The starting design was a three-helix minibinder of 66 residues that could not be placed with confidence on its target, a response regulator receiver protein from Halobacteria. All structures and outcomes described here were computed, and none was measured.

Target sequence: MNDHTPDEPVDVLLIEDNPGDVRLTQEAFRATESDISFRVISDGKDAAMYFRQPEDAEPCPDLVLLDLNLPRKDGLAVLEVLEEELDYPPPVLVLSSSSAEEDITASYASAANAYLTKPDAMPEFTSMAEAIERFWIDAAQQPPAPA

Starting binder sequence: SWSEADWREYYEGPRRNNEAVAEAVRSGLSLLEAIERQIAEMERRGPDSPAYRQLLAVRELALEFQ

Structure prediction before any mutation:
Amino acid sequence: MNDHTPDEPVDVLLIEDNPGDVRLTQEAFRATESDISFRVISDGKDAAMYFRQPEDAEPCPDLVLLDLNLPRKDGLAVLEVLEEELDYPPPVLVLSSSSAEEDITASYASAANAYLTKPDAMPEFTSMAEAIERFWIDAAQQPPAPA
Amino acid sequence: SWSEADWREYYEGPRRNNEAVAEAVRSGLSLLEAIERQIAEMERRGPDSPAYRQLLAVRELALEFQ
Repeated sequence: MNDHTPDEPVDVLLIEDNPGDVRLTQEAFRATESDISFRVISDGKDAAMYFRQPEDAEPCPDLVLLDLNLPRKDGLAVLEVLEEELDYPPPVLVLSSSSAEEDITASYASAANAYLTKPDAMPEFTSMAEAIERFWIDAAQQPPAPA
Repeated sequence: SWSEADWREYYEGPRRNNEAVAEAVRSGLSLLEAIERQIAEMERRGPDSPAYRQLLAVRELALEFQ
């Protein structure tokens, strides 16, 4: 039973520099039943600046998908900015092709809500999108609006 | 409006779980073992919370994408 009554699409920010992975991720979510608005930032420094300089016309995303494997370790820097600059950051799901203990512990020690091994192919991207939709889009609904 | 305590619990609950998971992994547990240990801890305290439901989701993803 779904008690979510959205007037607006779920706003997902994808931080990913690989254009192939961007397309696979967008395609995977297009197959879900949720009404999703994607925004993509492909440079880690741009993503960090996005969160440091909020504008009234740019709403905070409902969910962040972050590729940890950005150049110069910028993925971890984005996580640190989210922790430092926002009192109530959106959920952040980290995608990585690594299962190294250091990357896992660094991600969870910052703002990450989950650490996922990035899929290699479309079927796995589709499964990932369906799980994210079920658990973070449906079950992790936004808090009620302030009065 | 939401009280500060409600906002804190909604955002800080999952963070506390994630810190526990990170510490367990650092101590030598696999990611799945760390998640399962934290789930058991939350079930002892009263399992139906946003943080608990998100931790179950984290387990499901870890099982599928190990």

Each design was made from, and compared with, the best binder up to that point, called the parent sequence.

## Design 1: Q54W

The replacement Q54W, in helix 3, was predicted to be neutral and was not kept. Trp54 lay against target Pro91, Phe135 and Ala139, a nonpolar surface suited to an indole ring, but these plausible contacts brought no advantage over the starting design.

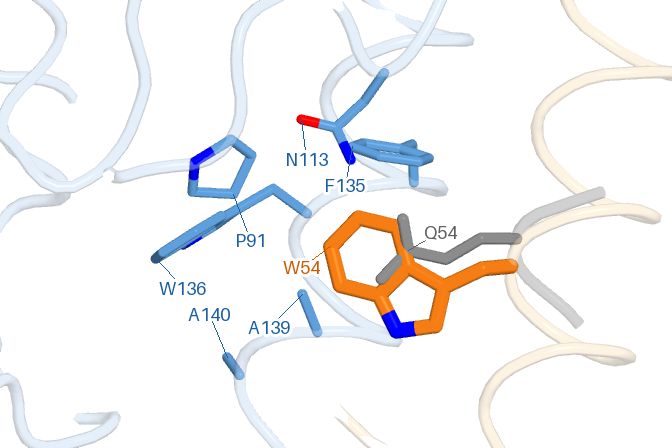
Q54W beside target Pro91, Phe135 and Ala139, with the old side chain in gray, the new one in orange and target residues in blue. In every panel, a dashed line is a polar contact in that particular model; some don't hold up in repeat predictions, and the text doesn't count them.

## Design 2: W7Y/L61M

W7Y/L61M ranked about level with the parent sequence, which stayed in place. In helix 1, Tyr7 met target Tyr88, Pro143 and Pro146 and hydrogen-bonded to the backbone of Pro144 and Ala145. In helix 3, Met61 rested on target Leu116, Ala131 and Trp136. The contacts alone did not explain the lack of gain.

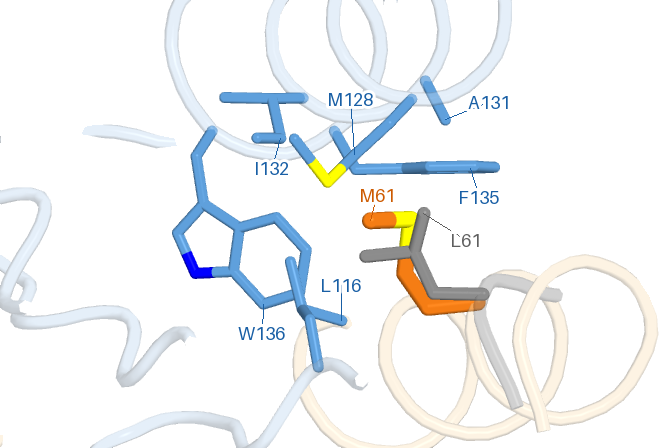
L61M near target Leu116, Ala131 and Trp136.

## Design 3: V25P

V25P gave a poorer predicted binder and was discarded. Neither sequence had a reliable placement from which to read contacts. Proline lacks the amide hydrogen that helical hydrogen bonding requires, so it may have distorted helix 1.

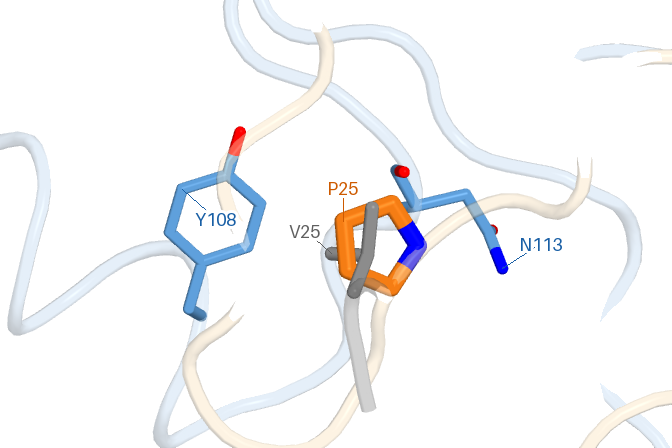
V25P near target Tyr108 and Asn113, with the old binder laid onto the new pose.

## Design 4: Y11H/E64P

Predicted affinity was essentially unchanged by Y11H/E64P, and the pair was dropped. Neither His11 in helix 1 nor Pro64 in helix 3 touched the target consistently.

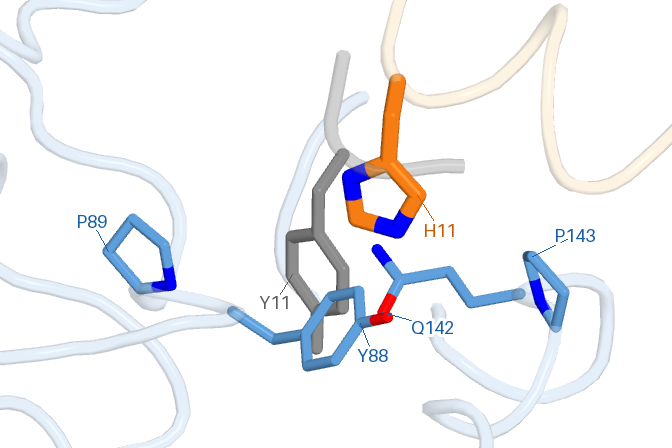
Y11H with target Tyr88, Pro89 and Pro143.

## Design 5: N18Q

N18Q, in helix 1, left the modelled interaction about as strong as before and was not retained. Gln18 contacted target Tyr108 and Ala112, and its longer amide side chain hydrogen-bonded to the backbone of Ala111 and Ala112, apparently to little net effect.

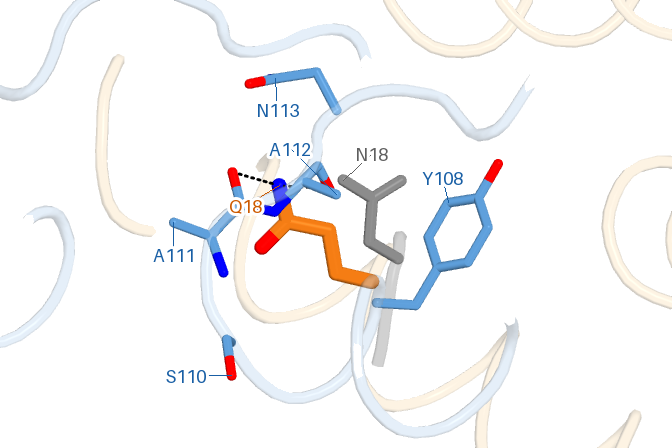
N18Q beside target Tyr108, Ala111 and Ala112.

## Design 6: V58D/L61M

V58D/L61M ranked higher and became the parent sequence. Where the earlier placement had been uncertain, helix 3 now engaged two patches. Asp58 hydrogen-bonded to target Tyr108 and lay against that residue and Ala114, while the flexible, nonpolar Met61 fitted against target Leu116, Ala131 and Trp136. A carboxylate is a good partner for a tyrosine hydroxyl, but V58D was never tried alone, so the gain could be assigned only to the pair.

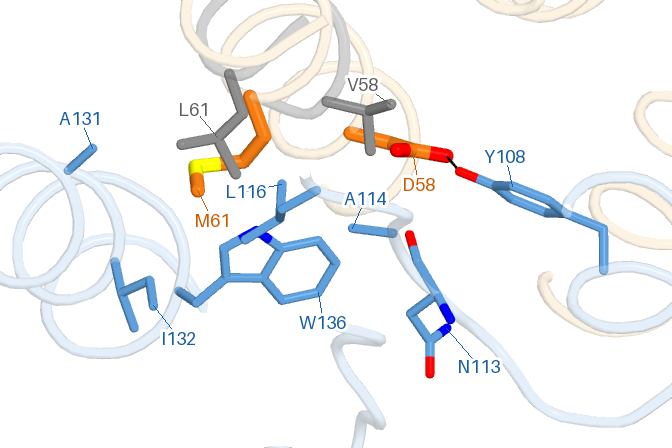
V58D/L61M with target Tyr108, Ala114, Leu116, Ala131 and Trp136.

## Design 7: V21L

V21L, in helix 1, was predicted to be neutral and was set aside. Valine and leucine both leaned on target Tyr108. Binder Asn18 gained a hydrogen bond to that tyrosine's backbone and binder Val25 reached target Glu101, while binder Ala22 lost contact with the tyrosine. The position seemed to accept either aliphatic side chain.

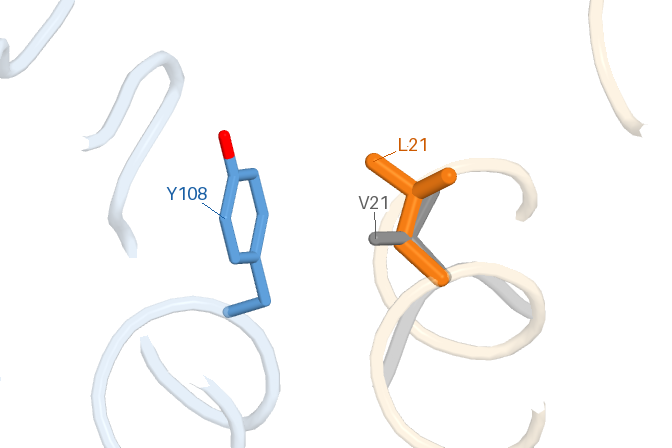
V21L next to target Tyr108.

## Design 8: F65D

Predicted affinity decreased sharply with F65D, which was rejected. Phe65, at the end of helix 3, had covered target Ser127, Met128 and Ala131 while its backbone hydrogen-bonded to target Thr117. The variant could not be docked reliably, probably because a small, charged side chain is costly to bury on this largely nonpolar patch.

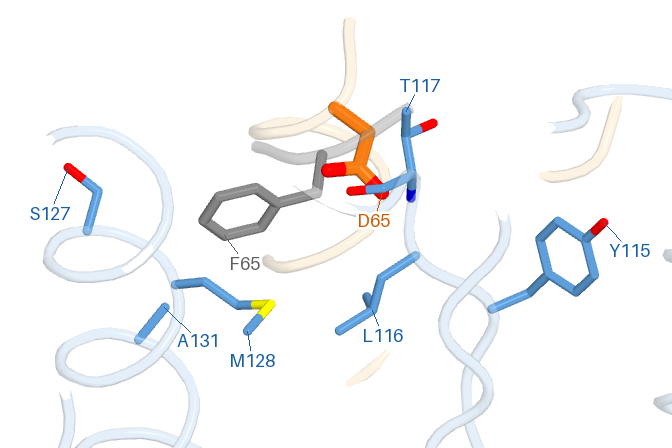
F65D laid onto the earlier design's pose, with target Thr117, Ser127, Met128 and Ala131.

## Design 9: M61A

M61A made the modelled interaction much weaker and was not kept. Met61 had spanned target Leu116, Ala131 and Trp136, whereas the alanine variant had no well-defined binding mode. A lone methyl group presumably left this hydrophobic site unfilled.

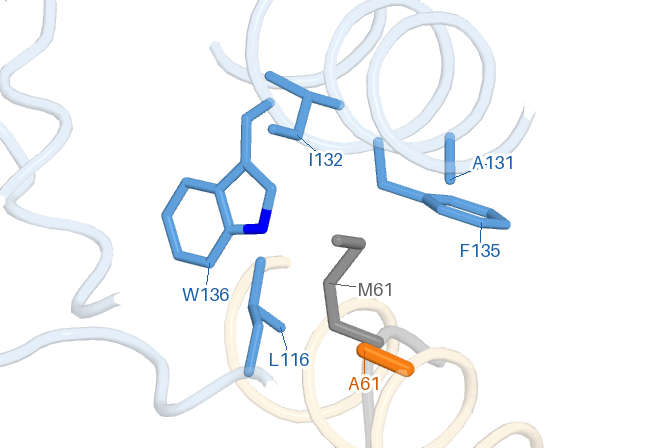
M61A laid onto the earlier design's pose, with target Leu116, Ala131 and Trp136.

## Design 10: D58P/M61L

D58P/M61L ranked lower, so the parent sequence stood. The pair removed the carboxylate that had bonded to target Tyr108 and returned leucine to the methionine site, and the placement became uncertain. The lost bond, a proline within helix 3 or the branched shape of leucine could each have contributed.

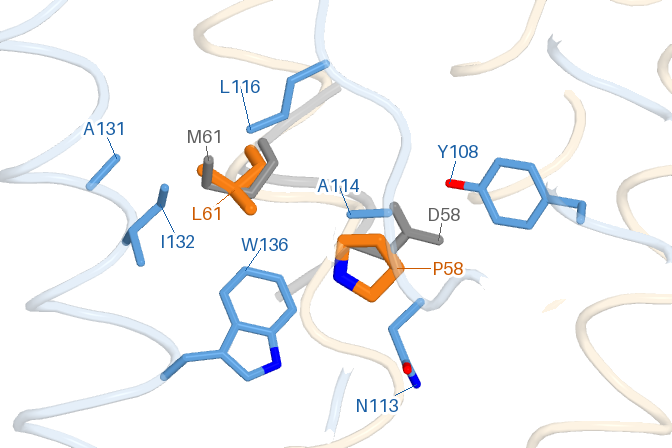
D58P/M61L near target Tyr108, Ala114, Leu116 and Trp136.

## Design 11: Y11R

Y11R produced a far better predicted binder and was carried forward. Tyr11, in helix 1, had rested on target Tyr88; Arg11 lay against the neighbouring Asp87. A positive charge plausibly suited this acidic loop residue, although no salt bridge between them was seen. Binder Tyr10 took up contact with target Tyr88, and binder Arg15 and Asn18 gained hydrogen bonds to the backbone of target Glu83 and Tyr108, respectively. Binder Ala22 lost its contact with target Ala109.

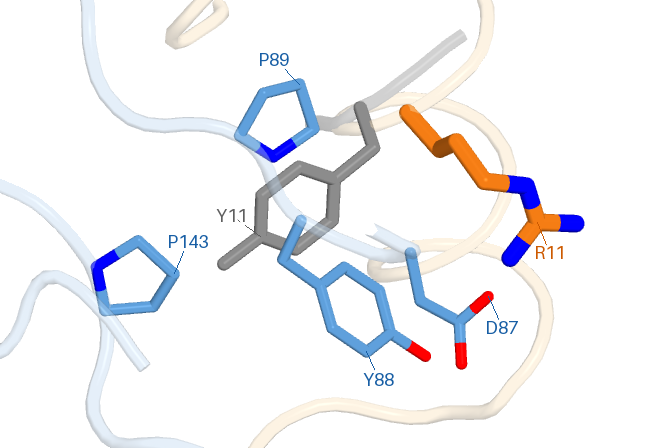
Y11R beside target Asp87 and Tyr88.

## Design 12: Y10W/A22K

The helix 1 pair Y10W/A22K was predicted to be strongly deleterious and was discarded. Tyr10 had touched target Tyr88 and Pro143, and Ala22 had touched target Thr105, but the variant found no dependable position. Both replacements added bulk, and either might have crowded the interface.

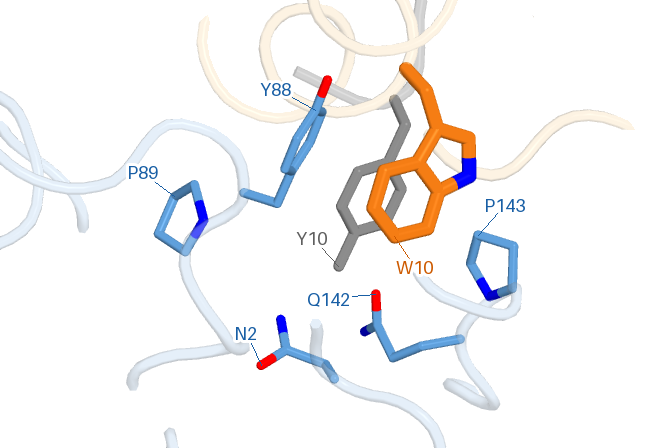
Y10W laid onto the earlier design's pose, with target Tyr88, Pro89 and Pro143.

## Design 13: Q66N

With Q66N, predicted affinity stayed about the same, and the parent sequence was retained. The binder's terminal Gln66 had only grazed target Tyr115 and Thr117, whereas Asn66 hydrogen-bonded to the backbone of Tyr115. A bond at a presumably mobile chain end may have been worth little.

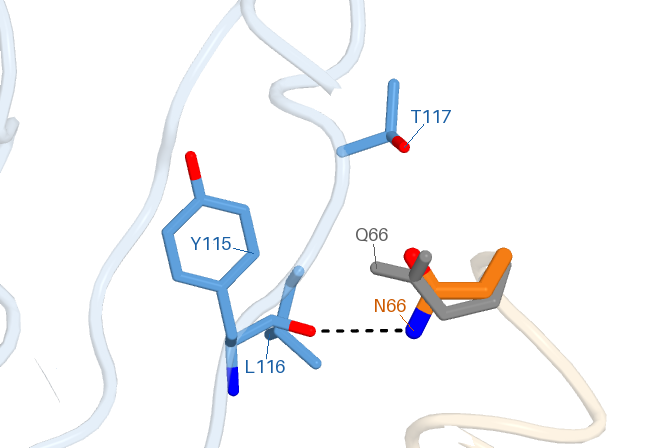
Q66N alongside target Tyr115, Leu116 and Thr117.

## Design 14: L31F

L31F, in helix 2, ranked far lower and was rejected. Leu31 had nestled against target Ile104 and Tyr108, and with phenylalanine the complex was no longer predicted with confidence. Since both side chains are hydrophobic, the size and rigidity of the ring were the likelier problem.

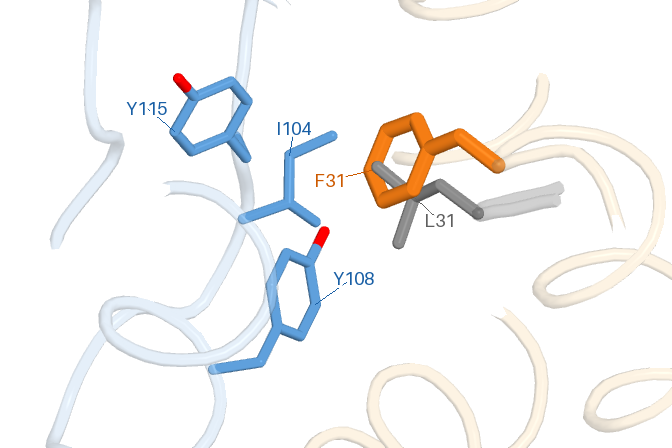
L31F with target Ile104, Tyr108 and Tyr115.

## Design 15: Q54W

The modelled interaction got stronger when Q54W was tried again, and it joined the parent sequence. Gln54 had hydrogen-bonded to target Asn113 and touched Trp136. Trp54 spread across target Pro90, Pro91, Asn113, Trp136 and Ala139, with a hydrogen bond to the Ala139 backbone. Binder Tyr10 also gained a bond to the backbone of target Pro89 while losing contact with Pro143. The same replacement had been neutral in design 1, suggesting that the indole helped only once other residues held the binder in place.

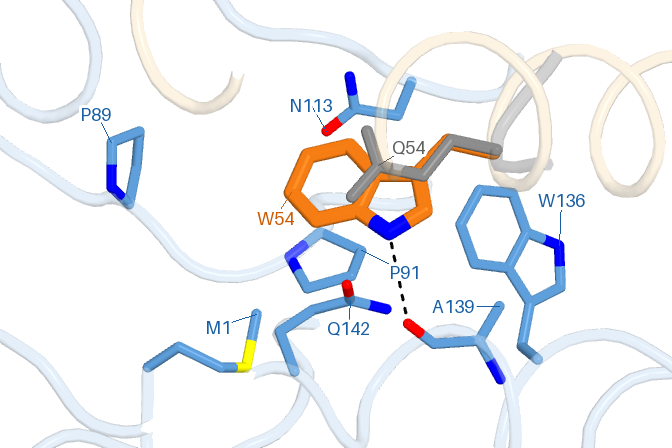
Q54W among target Pro91, Asn113, Trp136 and Ala139.

## Design 16: W7Y

W7Y alone was predicted to be beneficial and was kept. Trp7 had contacted only target Tyr88. Tyr7 preserved that contact, added target Pro143, Pro144 and Pro146, and hydrogen-bonded to the Pro144 backbone. Binder Tyr10 regained target Pro143, although binder Arg15 lost a salt bridge with target Glu83. Aromatic rings pack well against proline, and the hydroxyl probably helped secure the target's tail. The contrast with design 2 again suggested a dependence on the surrounding sequence.

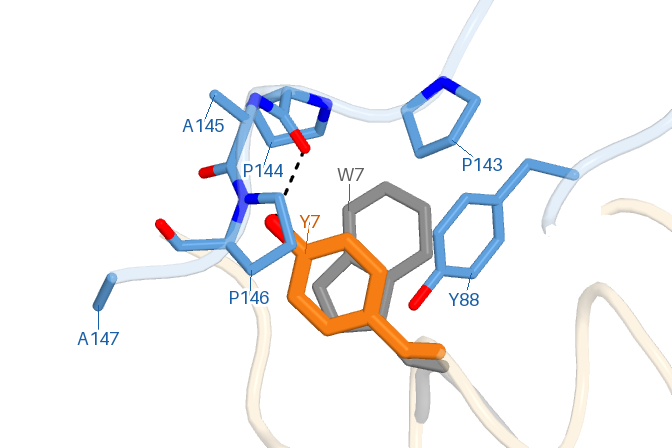
W7Y with target Tyr88, Pro143, Pro144 and Pro146.

## Design 17: W54E

W54E yielded a much poorer predicted binder, so tryptophan stayed. Like the original glutamine, Glu54 hydrogen-bonded to target Asn113 and touched Trp136, giving up Pro90, Pro91 and Ala139. Binder Tyr10 lost its bond to target Pro89. A restored salt bridge from binder Arg15 to target Glu83 and a new bond from binder Asn18 to the backbone of target Ser110 did not compensate. Lost packing and a charge in nonpolar surroundings were the likely costs.

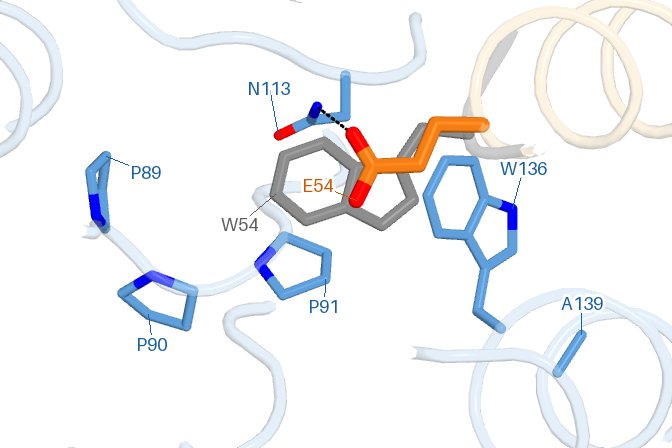
W54E near target Pro90, Pro91, Asn113, Trp136 and Ala139.

## Design 18: N18Q/D58L

N18Q/D58L greatly decreased predicted affinity and was dropped. Asn18 had hydrogen-bonded to the backbone of target Tyr108 and Ala112, and Asp58 to the Tyr108 side chain; the variant lacked a trustworthy placement. Leucine cannot make the aspartate's bond, and glutamine may have been too long here, but their effects could not be separated.

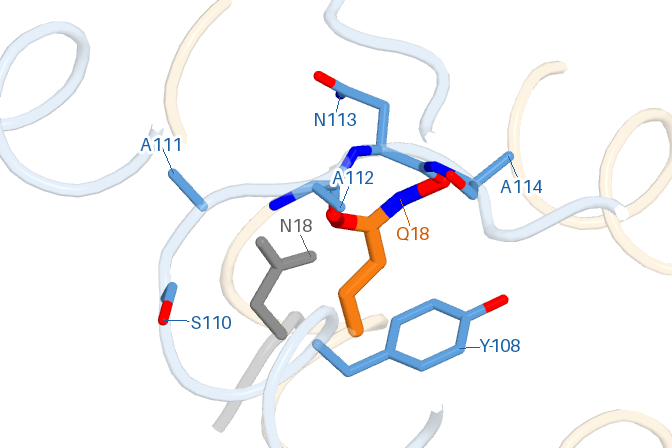
N18Q with target Tyr108, Ala112 and Asn113.

## Design 19: F65L

F65L ranked about the same as the parent sequence and was not adopted. Leu65 still covered target Ser127, Met128 and Ala131, though it lost the contact with Leu116 and the backbone hydrogen bonds to Thr117. Binder Met61 and Glu64 gained contacts with target Ile132 and Phe135, respectively, while binder Val25 and Asp58 lost packing against target Ile104 and Tyr108. Set beside F65D, this suggested that hydrophobic coverage mattered more than aromaticity.

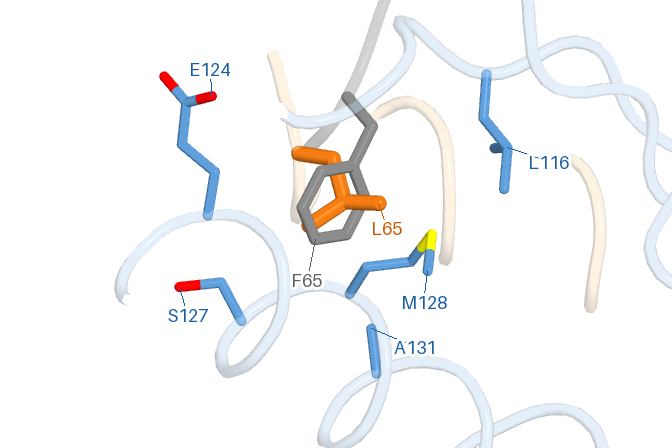
F65L beside target Leu116, Ser127, Met128 and Ala131.

## The resulting interface

The best sequence was design 16, which carried W7Y/Y11R/Q54W/V58D/L61M. It ranked far higher than the starting design, and its interface was predicted with confidence.

Final binder sequence: SWSEADYREYREGPRRNNEAVAEAVRSGLSLLEAIERQIAEMERRGPDSPAYRWLLADREMALEFQ

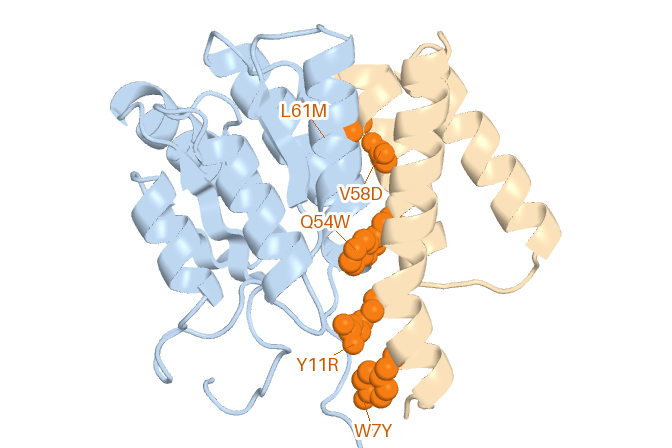
The whole final complex, with the target in pale blue, the binder in pale orange and side chains that differ from the start as orange spheres.

The predictions favored a binder that laid large hydrophobic side chains along helix 3: tryptophan at 54 against target Pro90, Pro91 and Trp136, methionine at 61 against target Leu116, Ala131 and Trp136, and phenylalanine or leucine at 65 over target Met128. Around target Tyr108 they favored mixed chemistry, with hydrogen bonds from binder Asn18 and Asp58 and aliphatic packing from binder positions 21 and 31. On helix 1, the preferred residues were tyrosine at 7, facing the target's proline-rich tail, and arginine at 11, beside target Asp87. The benefits of Tyr7 and Trp54 appeared only after the binder had a defined placement.

The replacements to avoid, on these predictions, were acidic residues at binder positions 54 and 65, truncation to alanine at 61, a bulky ring at 31 and proline at 25. Losing Asp58 or enlarging positions 10 and 22 also called for caution, although that evidence came only from paired replacements.